User: The target is an HTH hxlR-type domain-containing protein from Cupriavidus lacunae: MENHSSPHAPDVRLAASSRHAIVRATLVLGERWSILIVREAFNGSTRFDEFARSLGIAPNILSARLKSLVARGVLTRKCITCGCRPAYLLTDRGRALQPTLAALESWADIWLPMDQGAAAPSCTELKAPNDHV

The starting binder is a nanobody, numbered sequentially along its chain: QVQLVESGGRLVQTGGSLRLSCAASGDTSSIYIMGWFRQAPGKEREFVAAIDVEYGITYYADSVAGRFTISRDNAKNTVALQMNSLKPEDTAIYYCAAKPRGTRFEDAAYWGQGTQVTVSS

Modelled complex:
Amino acid sequence: MENHSSPHAPDVRLAASSRHAIVRATLVLGERWSILIVREAFNGSTRFDEFARSLGIAPNILSARLKSLVARGVLTRKCITCGCRPAYLLTDRGRALQPTLAALESWADIWLPMDQGAAAPSCTELKAPNDHV
Amino acid sequence: QVQLVESGGRLVQTGGSLRLSCAASGDTSSIYIMGWFRQAPGKEREFVAAIDVEYGITYYADSVAGRFTISRDNAKNTVALQMNSLKPEDTAIYYCAAKPRGTRFEDAAYWGQGTQVTVSS
């Protein structure tokens, strides 16, 4: 029935690196473009050319990353019309990443100031009412 | 246009506690981070604490971690800073800040007028 005093479960202890949740997360999001593709999907992009244009990513790299995100269940590939270009849509697993991306973005806004010279200066965005004498 | 009003700064003794509050008004629907900075006389402004208003994720400077707690009040347009175990080094003008969502390049942060906190030994 149950009462088994089976005190050893060595296979649970031997797979420590694969048991760490963060290690498993890097298999999905540890690739440079994967986070950006998922973020772009939250912005409403669904077509290959929309991702390519928004991200400036090489088509062969984008193709490989979309395939990986589909294989890992973050996106699903749908053909809307017969003979069509596919749409890449967030799954429930993919949508569950929204708080994770929000945390990365807010962390970066607090701790990683924007580089000067890439666009408008960002250091002046947090003006304090200091003495300007 | 967003206006920020701080309140609660005063004189307290070392080891005491104090709660600061910041209310945002105006065009607040785009605000996505609210937080606190402080500036002591003759020093640069430094980060104290911030909160992501949608998801409630909090951030603290090392100098205040474990002593200060940032939180949202019942309305997402108000944040509070609970300051415990105050030290003389915490003496500063405390400024509320809010940053709207959007590209960082186009969105300026909003700042309050500041509220003085003085911790006596």

Where is the site?

Expert: It spans the target's helical residues from Q98 to W111 and the following loop, L112 to M114. All structures here are computed, and every binding outcome is a prediction drawn from them, not a measurement. The starting nanobody, our initial reference, has no reliable pose.

User: What does R to H at position 104, in the binder's CDR3, do?

Expert: Predicted affinity is about the same. Neither version settles into a dependable pose, so there are no contacts to compare, and the reference stays.

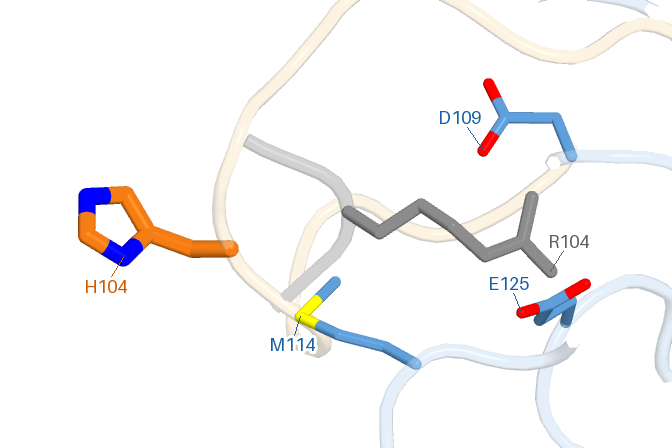
R to H at position 104 near target D109, M114 and E125, with the old side chain gray, the new orange and the target blue. These views use one predicted model apiece and draw its polar contacts as dashes; the text goes by what most predictions agree on, which may be fewer bonds.

User: And D to N at position 52, in CDR2, with R to Y at position 104?

Expert: The pair ranks higher and becomes the reference. A defined pose emerges, with binder N52 hydrogen-bonding to target S106 and binder Y104 resting against target L112 and P113. An aromatic ring plausibly suits that nonpolar loop, though this step cannot separate the two changes.

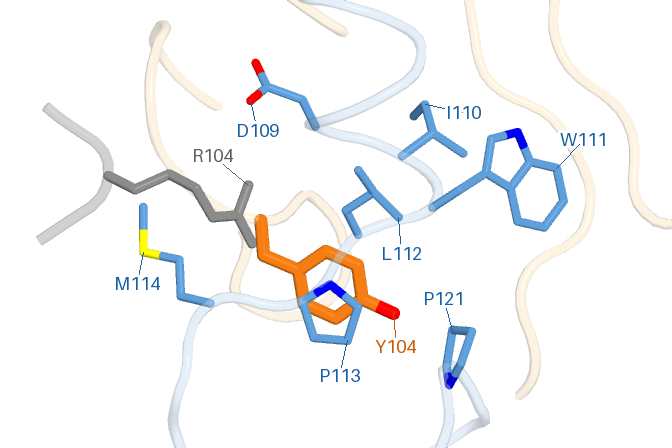
R to Y at position 104, overlaid near target L112 and P113.

User: What about Y to R at position 32, Y to H at 55, R to N at 101 and T to S at 103?

Expert: The modelled interaction gets far weaker, so the reference stays. In it, CDR1's Y32 hydrogen-bonds to target S106, while CDR2's Y55 hydrogen-bonds to target Q98 and covers Q98, P99 and A102. In CDR3, R101 forms a salt bridge with target E105, and T103 grazes target D109. The variant has no reliable pose, and no single change can be blamed.

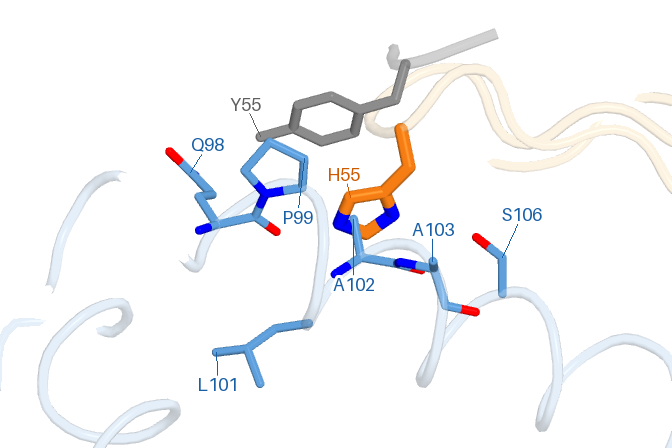
Y to H at position 55, overlaid near target Q98, P99 and A102.

User: How does K to T at position 99, in CDR3, fare?

Expert: Predicted affinity rises, making this the reference. Binder K99's salt bridge to target D109 goes, and threonine makes no lasting contact. Binder Y32 also loses its bond to target S106. However, the binder's G102 backbone now hydrogen-bonds to target D109, and its Y104 reaches target W111. The shorter side chain may let the loop seat better.

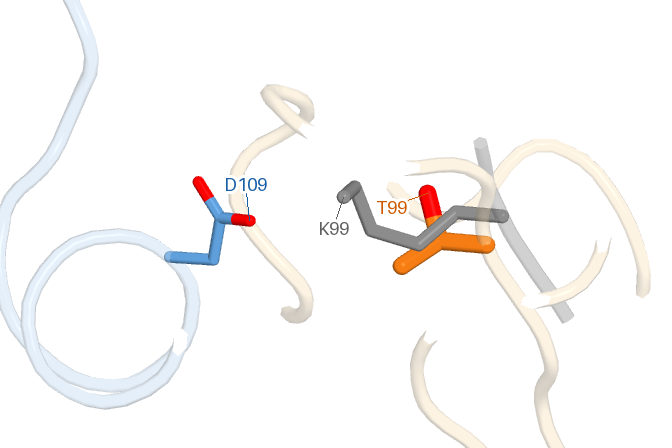
K to T at position 99, beside target D109.

User: What follows from Y to W at position 55, I to Q at 57, R to G at 101 and F to Y at 105?

Expert: This variant is far less likely to bind, by the model, and is dropped. In the reference, binder Y55 lies against target P99 and A102, binder I57 against target A103, and binder R101 pairs with target E105. Binder F105 contacts target I110 and makes a backbone-to-backbone hydrogen bond with D109. With these disturbed together, no dependable pose remains.

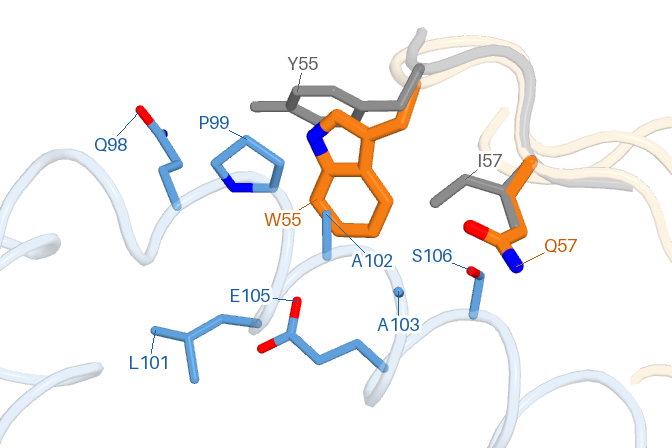
Y to W at position 55 and I to Q at 57, overlaid near target P99, A102 and A103.

User: And Y to I at position 59, in CDR2?

Expert: The predicted effect is roughly neutral, so the reference stands. Isoleucine loses tyrosine's hydrogen bonds to the backbone of target A103 and W107, but keeps contact with S106, W107 and I110 and adds W111. Binder I57 also gains target A102. Extra nonpolar contact may offset the lost bonds.

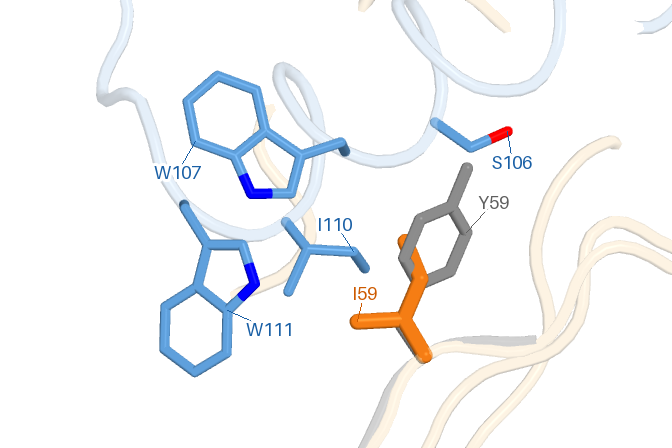
Y to I at position 59, overlaid near target S106, W107, I110 and W111.

User: What of Y to F at position 55, T to H at 103, Y to R at 104 and D to R at 107?

Expert: The set ranks lower and is not kept. Binder Y104 nestles against target I110 through P113, whereas arginine only skims D109 and the loop, a plausible cost. Binder F55 keeps target P99 and A102 and adds Q98, H103 still just brushes target D109, and CDR3's position 107 makes no lasting contact either way. The pose moves, bringing binder Y32 to target E105 and binder Y95 to target P129.

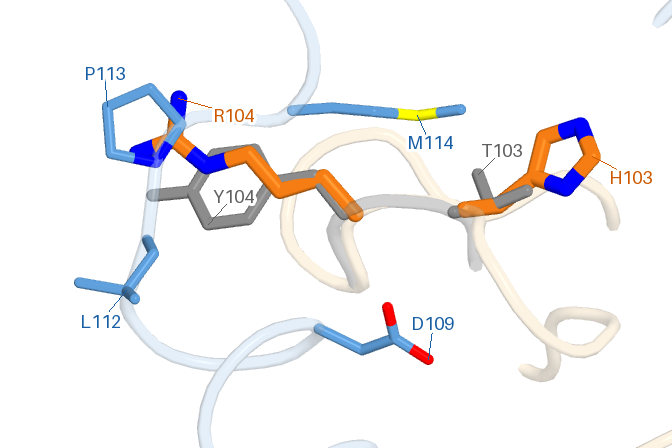
Y to R at position 104 and T to H at 103, overlaid near target D109, L112 and P113.

User: What does I to Y at position 33, in CDR1, do?

Expert: The modelled interaction gets stronger, and this becomes the reference. Tyrosine keeps isoleucine's contacts with target S106, D109 and I110 and adds a hydrogen bond to D109. Binder Y59 also gains target W111. A ring tipped with a hydroxyl seems to suit this partly polar, partly greasy patch.

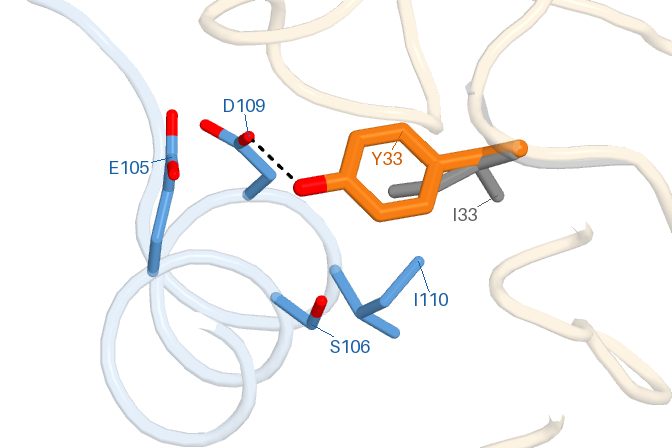
I to Y at position 33, overlaid near target S106, D109 and I110.

User: And R to K at position 101?

Expert: Predicted affinity hardly moves, so arginine stays. Lysine lies less snugly against target E105 but preserves the salt bridge, suggesting that charge is what counts.

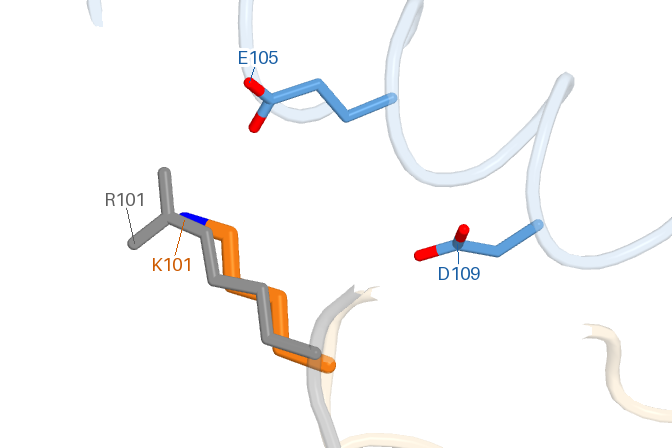
R to K at position 101, near target E105 and D109.

User: What about Y to R at position 104 alone?

Expert: The predicted effect is negative, and tyrosine stays. Close contact with target I110 through P113 gives way to glancing touches on D109, L112, P113 and M114. Binder Y33 loses target I110, although binder Y59 gains a hydrogen bond to the target's A103 backbone. A flexible, charged chain apparently covers this hydrophobic surface less well than the ring.

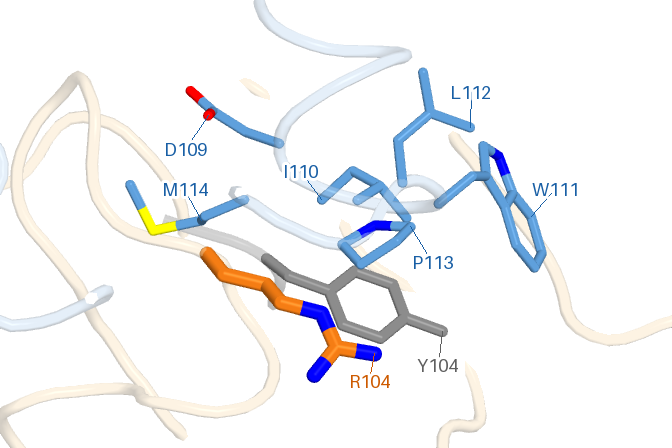
Y to R at position 104, near target I110, W111, L112 and P113.

User: How about Y to I at position 33, Y to F at 55, Y to N at 104 and F to L at 105?

Expert: Predicted affinity falls sharply, and the reference holds. No reliable pose survives. The variant gives up the binder rings at 33, 104 and 105, which all meet target I110, and the hydroxyl at 55. Stripping so much aromatic surface may be the cause, but the individual effects are unresolved.

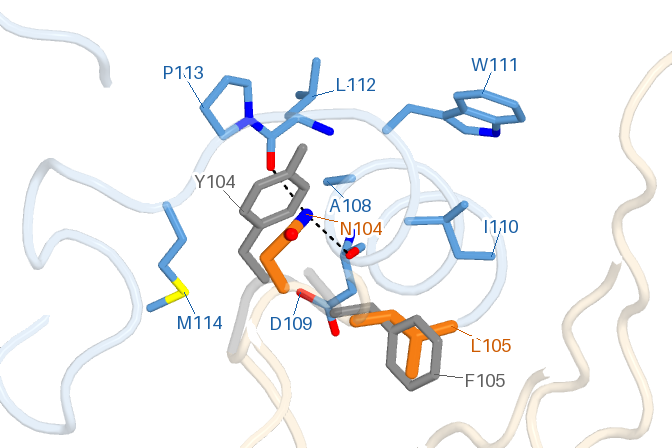
Y to N at position 104 and F to L at 105, near target D109 through P113.

User: And Y to L at position 33?

Expert: It ranks lower and is discarded. Leucine retains target S106 and I110 but loses D109, having no group to hydrogen-bond with it. As the pose shifts, binder N52 loses its bond to target S106 and binder Y59 leaves target W111. New contacts, from binder Y32 to target S106 and binder Y59 to target A103 and S106, apparently fail to compensate.

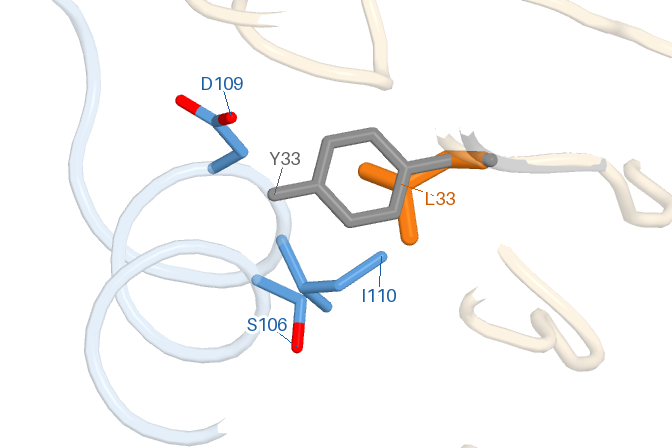
Y to L at position 33, overlaid near target S106, D109 and I110.

User: What comes of Y to F at position 59, G to N at 102, E to A at 106 and A to K at 109?

Expert: By the model, this variant is more likely to bind, and it becomes the reference. Binder F59 keeps target S106, W107 and I110, but loses W111 and the hydrogen bond to W107's backbone. Binder N102 preserves glycine's backbone bond to target D109. CDR3 positions 106 and 109 have no stable contacts before or after. The contacts do not explain the gain, though a more positive CDR3 might suit target E105 and D109.

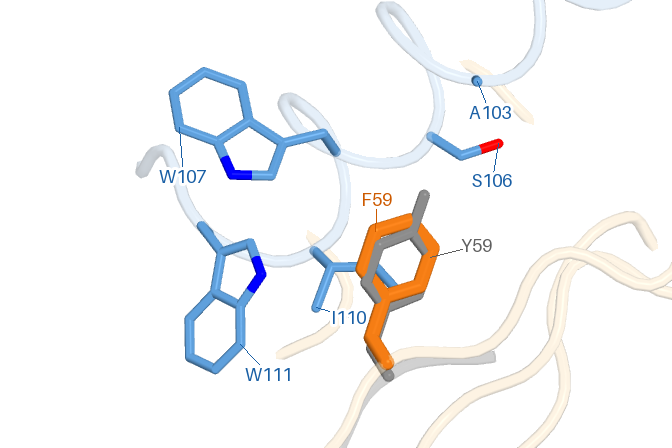
Y to F at position 59, near target S106, W107 and I110.

User: And A to V at position 50, F to I at 59, N to D at 102 and T to N at 103?

Expert: The predicted effect is strongly negative, so none is kept. Binder D102 retains the backbone bond but puts a negative charge beside target D109. Repulsion is a plausible cause, though not isolated. CDR2's V50 meets target I110 as alanine does, binder I59 trades target W107 for W111, and binder N103 grazes target M114 as well as D109. Binder Y55 slides from target P99 to Q98.

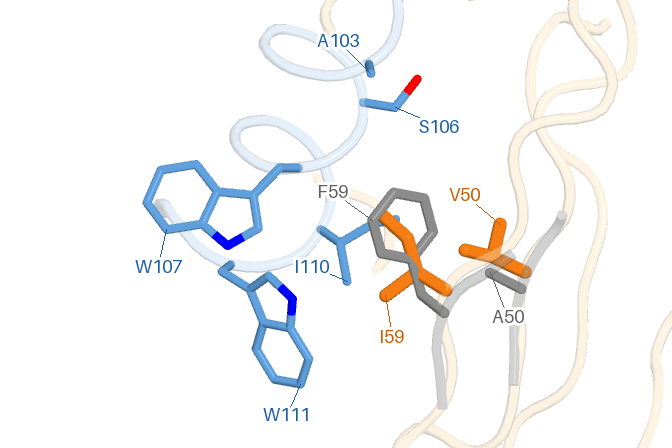
F to I at position 59 and A to V at 50, near target W107, I110 and W111.

User: What about Y to Q at position 33?

Expert: The modelled interaction weakens, and tyrosine stays. Glutamine still contacts target S106 and hydrogen-bonds to D109, but no longer lies against D109 or I110. Taken with isoleucine and leucine, this suggests the position needs both nonpolar surface and a hydrogen bond.

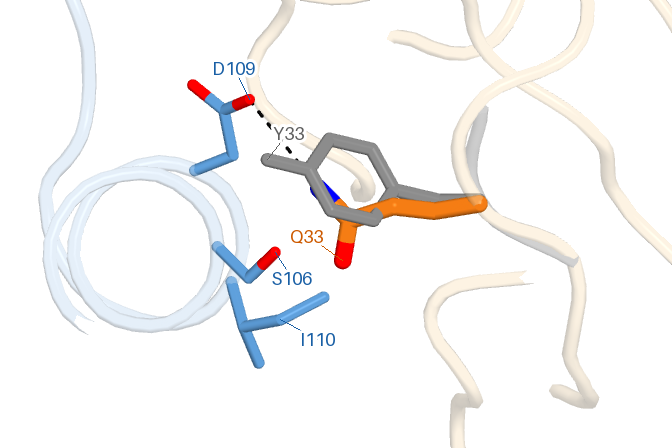
Y to Q at position 33, overlaid near target S106, D109 and I110.

User: Which design is best overall?

Expert: The one carrying binder Y33, N52, F59, T99, N102, Y104, A106 and K109. It ranks far above the start, with moderate confidence in its predicted interface: QVQLVESGGRLVQTGGSLRLSCAASGDTSSIYYMGWFRQAPGKEREFVAAINVEYGITFYADSVAGRFTISRDNAKNTVALQMNSLKPEDTAIYYCAATPRNTYFADAKYWGQGTQVTVSS

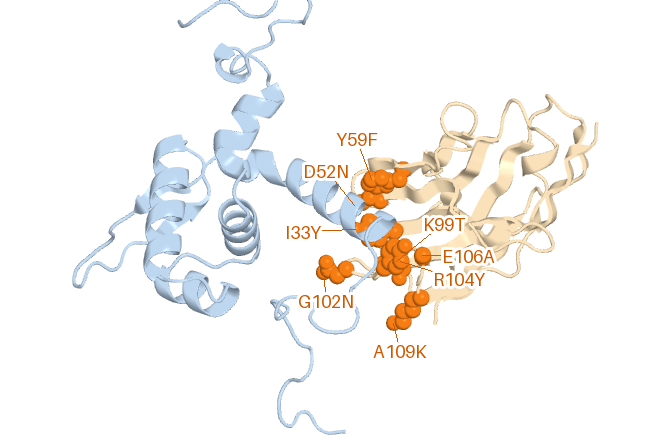
The final complex, with the target pale blue, the binder pale orange and changed side chains as orange spheres.

User: What does this target want from a binder?

Expert: The predictions favor nonpolar, largely aromatic cover around target I110, supplied by binder Y33, framework F47, A50, F59, Y104 and F105. Tyrosine is preferred at 33, where it also hydrogen-bonds to target D109, and at 104, where it spans target W111 to P113. Position 59 tolerates more than one bulky hydrophobic residue, while binder Y55 and I57 cover target P99, A102 and A103.

Among polar contacts, the modelled interface has binder N52 bonding to target S106, a positive residue at 101 for target E105, and the binder backbone at 102 and 105 holding target D109. The predictions argue against lysine at 99 despite its salt bridge, arginine at 104, side chains at 33 that only pack or mainly hydrogen-bond, and, less certainly, an acid at 102 or replacing several contact rings at once.